Engineer: What surface does this minibinder cover on its target, a glutamine amidotransferase from Planctomycetia?

Target: MLGIGTGMQLLNVHQGGNLFLNIKEDLPNAVPHFDAHDPNHRHTLNVESDSLVGRVYGDGEIRVSSRHHMAIDEVAPGFRVTARCPDGVIEAIESEMMDWFALGTQFHPECGAASALDIRIFEEFIDGVRERITQEDLRLVA

Starting binder: QSIRSVIVDIEGKSTKEIVKIVLKPLRYFKENPDPDSPDSLTLHDLLDSFKRQYKNYVTVIVD

The two are predicted to dock like this:
């Protein structure tokens, strides 16, 4: 399962995590994650090197579109944080659960101005789902 | 804010084919933000999507 934007936040809440309901009020020192005057507002993304998002984006400077008022506060059990804005706001989560392959991004890799690296997020997600299905089939045969 | 989903059967399709099938509706949703769309999910529909994981399907949930 892939959750994008609010979809990531719902993955987290479903698994027992929680949200900041308003970044501006709850995290007053955060950078802007929404700009009403700039629909293409962006911020830097820091990724964990040993993760799906880290394999896609690598070590270079990464900037992503941002248009949200809420953010993950406490990440749910069974998820790992794999990307953050430099202000600490969570931007990606990945499942550590063996029985559920799930990925969440706060940024939108689907948008029409998305980079070739953003398209690789979808490729890696699809390949991850297939790999999980193959491993499950092997366990059932064994 | 309207929350929408794309659900795709991946059996018999290449990764590149599935990416194309997924991206087309996601980009359409981004370009056509209609909060009254019949494609919008309720909270109950979202919770059902989390409980109903079918083998050989991918689910993408997006605002």
């Amino acid at each position: 399962m892939l959750g994008i934007g609010t979809g990531m936040q719902l993955l987290n809440v479903h698994q027992g995590g929680n949200l900041f309901l308003n970044i501006k009020e709850d995290l007053p020192n955060a950078v802007p994650h929404f700009d009403a005057h700039d629909p293409n507002h962006r911020h830097t993304l820091n990724v964990e090197s040993d993760s799906l998002v880290g394999r896609v984006y690598g070590d270079g400077e990464i900037r992503v579109s941002s248009r949200h008022h809420m953010a993950i506060d406490e990440v749910a059990p069974g998820f790992r944080v794999t990307a953050r804005c430099p202000d600490g706001v969570i931007e990606a989560i990945e499942s550590e659960m063996m029985d559920w392959f799930a990925l969440g991004t706060q940024f939108h890799p689907e948008c029409g101005a998305a980079s070739a690296l953003d398209i690789r997020i979808f490729e890696e997600f699809i390949d991850g789902v297939r790999e999980r299905i193959t491993q499950e089939d092997l366990r059932l045969v064994a | 804010q309207s929350i929408r989903s794309v659900i795709v059967d991946i059996e018999g399709k290449s990764t590149k084919e599935i990416v194309k099938i997924v991206l087309k509706p996601l980009r359409y949703f981004k370009e056509n933000p209609d909060p009254d769309s019949p494609d919008s999910l309720t909270l109950h529909d979202l919770l059902d999507s989390f409980k109903r994981q079918y083998k050989n399907y991918v689910t993408v949930i997006v605002d």

Analyst: A largely hydrophobic surface around an exposed strand. The binder's second strand pairs with target Leu2 and Ile4, its first helix lies on target Phe122 and Ile126, and its second faces target Leu10 and His14. All structures and binding changes here are computational predictions, not observations.

Engineer: The first mutant combines Ile3Val and Leu47Val. Binder Ile3 rests on target Thr6 and Leu10, while Leu47 has no steady partner.

Analyst: The pair is predicted to be harmless, without a gain, so the starting design remains the running best. Val3 keeps the same contacts and Val47 only grazes target His14.

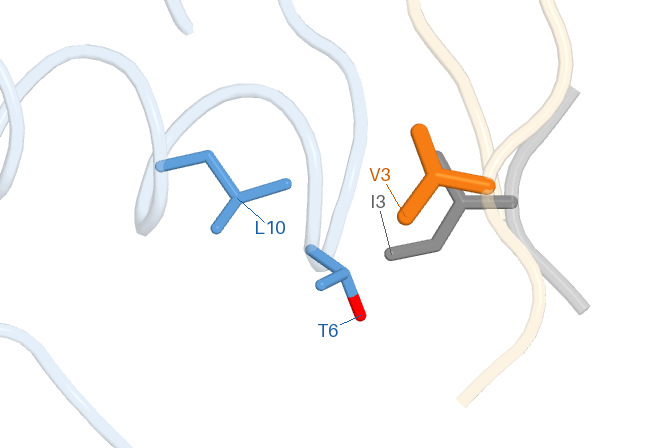
Ile3Val beside target Thr6 and Leu10, with the old side chain gray, the new one orange and target residues blue. The close-ups each come from a single predicted structure, whose polar contacts are dashed; the text counts only contacts that most of the models share.

Engineer: What about Lys51Arg, at a second-helix position with no lasting target contact?

Analyst: It is computed to be neutral and is not kept. Arginine preserves the charge and finds no partner either.

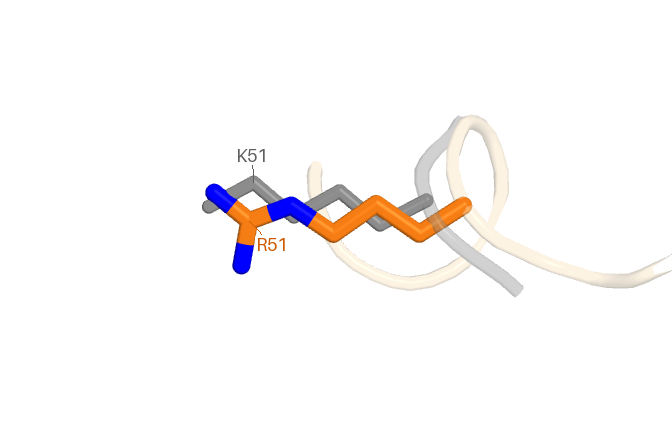
Lys51Arg, with no target residue near enough to draw.

Engineer: And His44Leu? That histidine, in the same helix, also lacks a steady contact.

Analyst: It is expected to help and becomes the running best. Leu44 packs against target Val13 and His14, probably because a nonpolar side chain suits that patch. Contacts shift elsewhere too: binder Lys30 gains a salt bridge to target Glu110, while binder Phe50 leaves target Leu11 and His14.

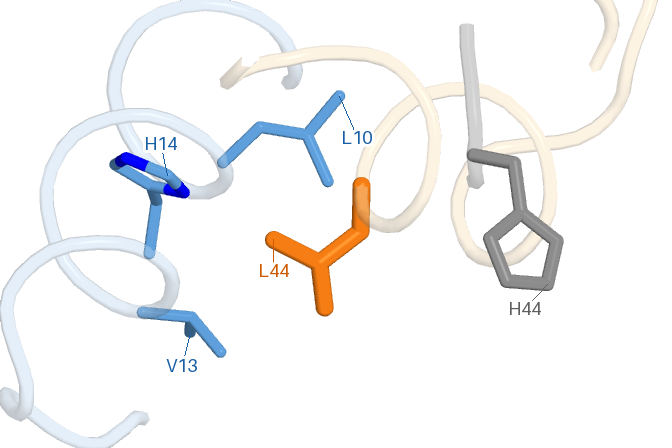
His44Leu near target Leu10, Val13 and His14, with the old binder laid onto the new pose.

Engineer: Next come Ser40Leu and Lys51Phe. Binder Ser40 now touches target Leu10, and Lys51 lies on target His14 and Trp100.

Analyst: Together they are predicted to be very harmful and are dropped. Leu40 makes only glancing contact, Phe51 keeps the lysine's partners, and the salt bridge to target Glu110 disappears. Extra hydrophobic bulk may unsettle the helix's fit, but neither mutation can be singled out.

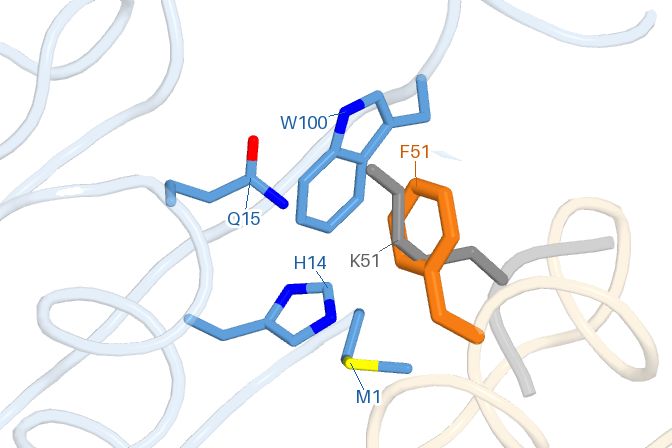
Lys51Phe among target Met1, His14, Gln15 and Trp100.

Engineer: How about Lys30Arg with Phe50Leu? Binder Lys30 touches target His108 and pairs with Glu110, while Phe50 just brushes target Met1.

Analyst: This mutant is computed to be favorable and takes over as the running best. Arg30 packs on target His108 and Cys111, without the salt bridge in this model, and Leu50 still just brushes Met1. The contacts don't show where the gain comes from.

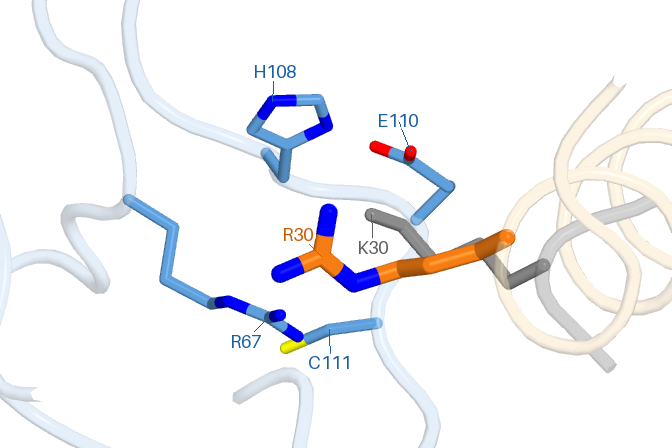
Lys30Arg with target Arg67, His108, Glu110 and Cys111.

Engineer: Now take Ser40Lys and Val62Thr. Binder Ser40 has lost its contact, and Val62 sits against target Ile4.

Analyst: The combination is predicted to be helpful, and both mutations join the running best. Lys40 reaches target Val13. Thr62 keeps the packing and adds a hydrogen bond to the backbone of target Ile4, as threonine offers valine's branched shape with a hydroxyl. Either contact could explain the gain.

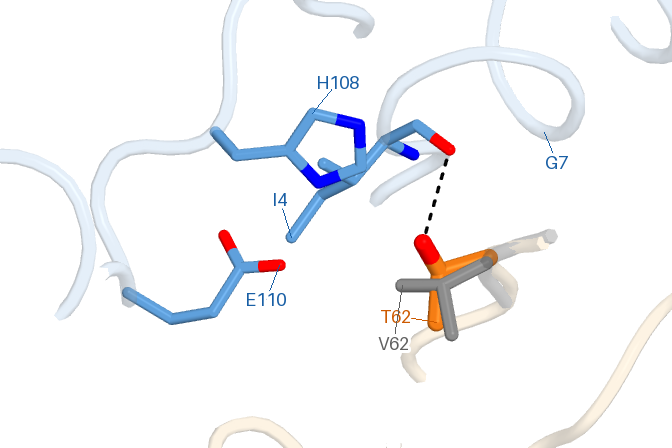
Val62Thr near target Ile4, Gly7, His108 and Glu110.

Engineer: What of Ser5Gly with Lys51Arg? Ser5, in the binder's first strand, has no steady target contact, and Lys51 leans on target Trp100.

Analyst: This pair is expected to hurt, so it is discarded. Gly5 finds no partner, although Arg51 keeps Trp100 and adds a hydrogen bond to target Gln15 and a salt bridge to Asp99. Glycine's flexibility may weaken the binder's strand.

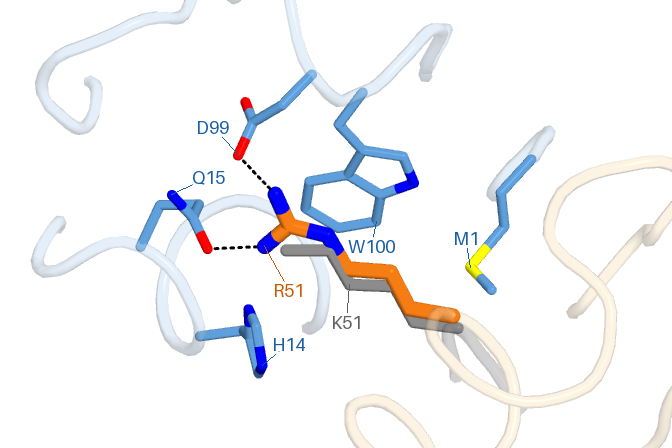
Lys51Arg amid target Met1, His14, Gln15, Asp99 and Trp100.

Engineer: And Lys51Arg alone, replacing that same lysine on target Trp100?

Analyst: Alone it is predicted to be harmless, though no better, and is left out. The salt bridge to target Asp99 forms again. That points to Ser5Gly as the previous mutant's likely problem.

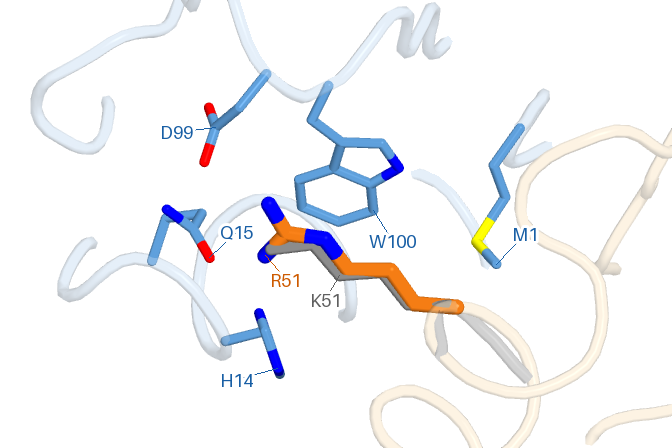
Lys51Arg alongside target Met1, His14, Gln15, Asp99 and Trp100.

Engineer: How does Lys55Arg fare? This binder loop lysine scarcely reaches target Glu136.

Analyst: It is expected to make little difference, so the running best stands. Arg55 forms a salt bridge with Glu136 and a hydrogen bond to target Asp99's backbone, but nearby target Arg132 may repel it enough to cancel the benefit.

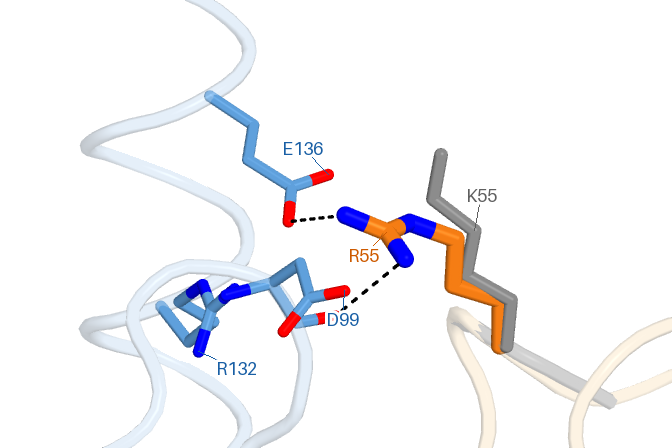
Lys55Arg with target Asp99, Arg132 and Glu136.

Engineer: Consider Leu26Phe and Leu44Ile. Binder Leu26 packs on target Glu110 and Phe122, and Leu44 on target Leu10, Val13 and His14.

Analyst: They are computed to be strongly unfavorable and are set aside. Phe26 loses target Phe122, Ile44 loses target Leu10, and other first-helix contacts slip. Leucine's shape probably fits better at one or both sites.

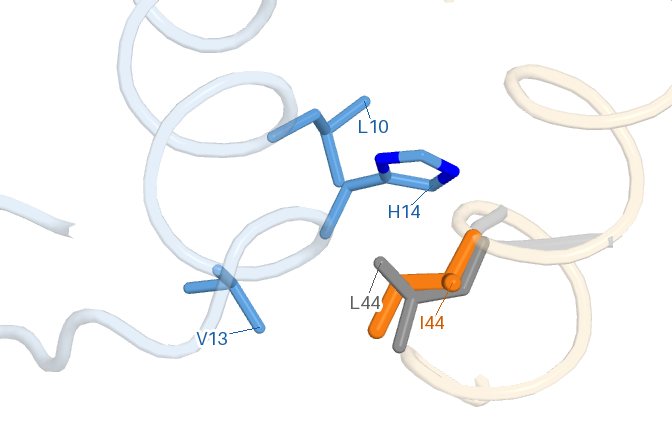
Leu44Ile facing target Leu10, Val13 and His14.

Engineer: What about Val58Ile and Ile61Phe in the pairing strand? Binder Val58 touches target Ile126 and Val129, and Ile61 touches target Met1 and Gly7.

Analyst: These are expected to hurt badly and are not kept. Ile58 adds target Phe125, and Phe61 spreads onto target Gly3, Leu10 and Leu11 with the backbone pairing intact. However, binder Ile10 and Lys40 lose their contacts, so the added bulk may be displacing other parts of the binder.

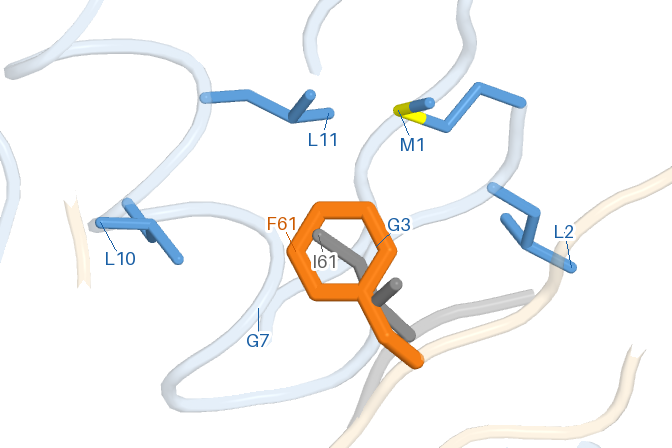
Ile61Phe among target Met1, Leu2, Gly3, Gly7, Leu10 and Leu11.

Engineer: Then Ile18Ala and Thr59Phe? Binder Ile18 rests on target Ile126, while Thr59 touches target Met1 and pairs with Leu2's backbone.

Analyst: The mutant is predicted to be very harmful and is rejected. Both positions keep their partners, so their contacts explain little. Alanine may leave a gap beside the first helix, or the ring may fit poorly.

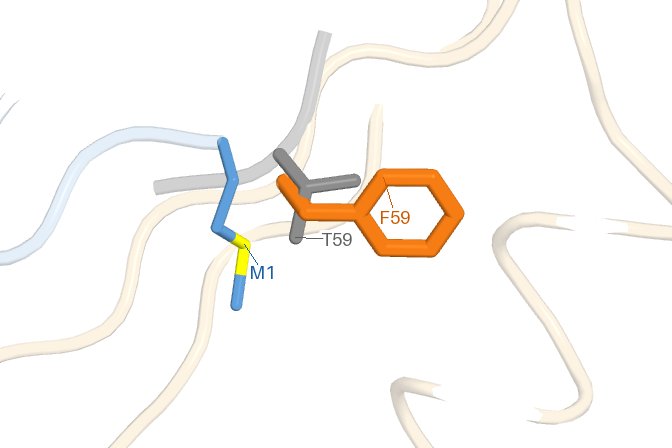
Thr59Phe next to target Met1.

Engineer: What happens with Leu47Glu and Lys51Met? Binder Leu47 now packs on target Leu10, Leu11 and His14, and Lys51 on target Trp100.

Analyst: The change is computed to be highly unfavorable, leaving the running best in place. Met51 gains contacts, but Glu47 holds none, and binder Lys40 and Leu44 leave target Val13. A charge facing that hydrophobic patch is the likelier culprit, though it is not tested alone.

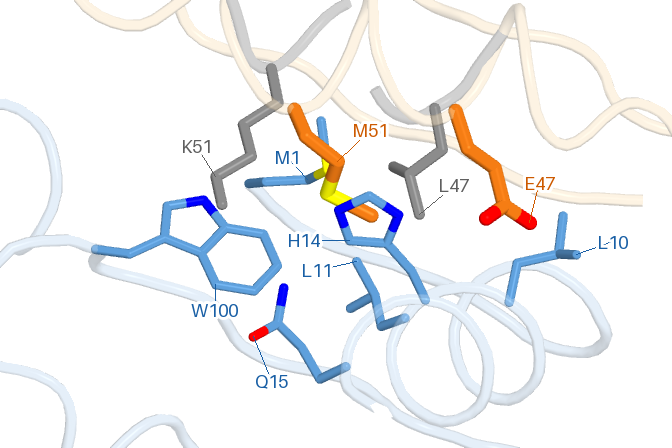
Leu47Glu and Lys51Met near target Met1, Leu10, Leu11, His14, Gln15 and Trp100.

Engineer: And Ile3Arg with Ile10Gln? Binder Ile3 covers target Thr6 and Leu10, and binder Ile10 lies on target Arg130 and Ile133.

Analyst: This pair is expected to hurt severely and is dropped. The binder can no longer be placed reliably, so its contacts are unknown. Polar replacements plausibly undo the hydrophobic packing of one or both loop residues.

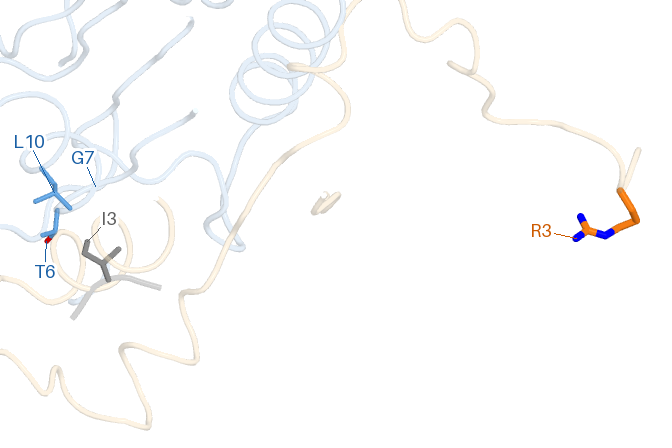
Ile3Arg laid onto the earlier pose, beside target Thr6, Gly7 and Leu10.

Engineer: How about Asp48Glu, where the binder's aspartate only skims target His14?

Analyst: It is computed to be neutral and is not adopted. The longer side chain hydrogen-bonds to His14, perhaps gaining little because water competes for such bonds.

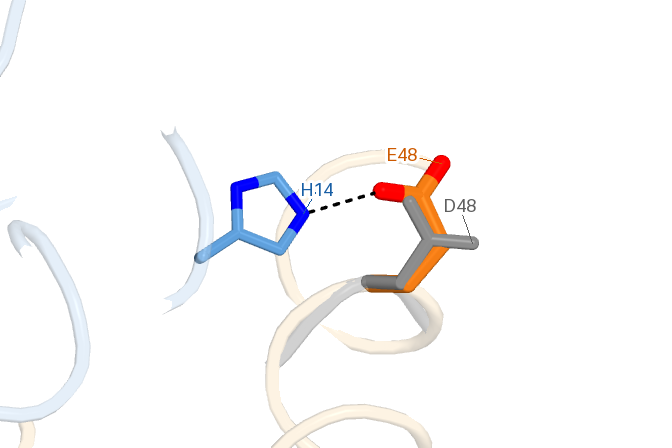
Asp48Glu beside target His14.

Engineer: Now Asp48Gly with Thr59Lys, changing that same aspartate and the strand threonine on target Met1.

Analyst: Together they are predicted to be strongly harmful, and neither is kept. Gly48 has no steady contact, Lys59 keeps the threonine's partners, and binder Ile10 loses its packing. Glycine may destabilize the helix, or the strand may prefer a branched residue like threonine.

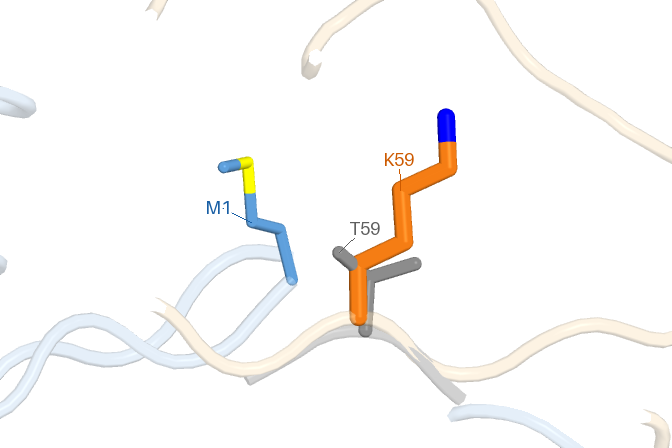
Thr59Lys against target Met1.

Engineer: What about Val60Glu and Asp63Ser? Binder Val60 packs on target Leu2 and Ile4, and Asp63 hydrogen-bonds to target Thr6's backbone.

Analyst: They are computed to be very unfavorable and are discarded. No trustworthy pose emerges. Burying a charge against the target's hydrophobic strand is a likely cause, although losing the aspartate may contribute.

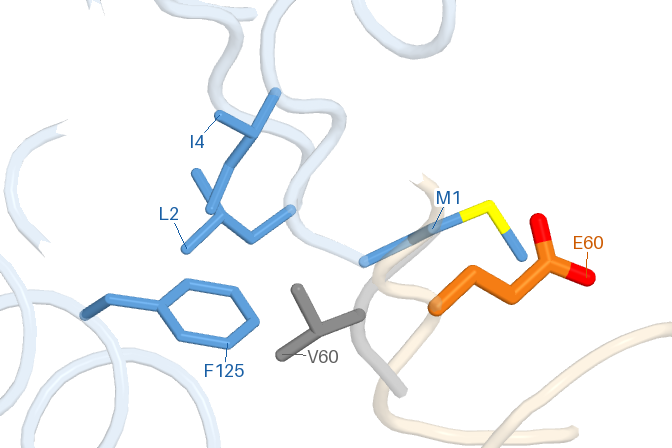
Val60Glu laid onto the earlier pose, near target Met1, Leu2, Ile4 and Phe125.

Engineer: Which design is best overall?

Analyst: The one carrying Lys30Arg, Ser40Lys, His44Leu, Phe50Leu and Val62Thr. It is predicted to bind far better than the start, with a confidently modelled interface in which binder Arg30 does form a salt bridge to target Glu110.

Final binder: QSIRSVIVDIEGKSTKEIVKIVLKPLRYFRENPDPDSPDKLTLLDLLDSLKRQYKNYVTVITD

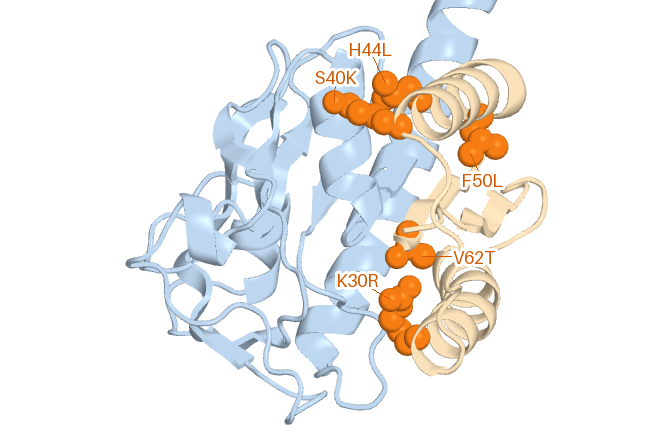
The whole final complex, with the target pale blue, the binder pale orange and the changed side chains as orange spheres.

Engineer: So what does this target want from a binder?

Analyst: The predictions favor a strand paired with target Leu2 and Ile4, with compact, branched side chains at binder positions 58 to 62. They favor leucines at binder 44 and 47 over the patch around target Leu10 and His14, and aliphatic residues at binder 18, 19, 22, 23 and 26 along target Phe122 and Ile126. Binder Ile3 and Ile10 supply hydrophobic loop contacts, while Arg30 and Lys40 suit the edges.

Extra polar contacts from binder 48, 51 or 55 bring no clear predicted gain. Mostly from paired mutations, the predictions argue against charges at hydrophobic contacts, new aromatic bulk at the interface, and glycine within the binder's strands or helices.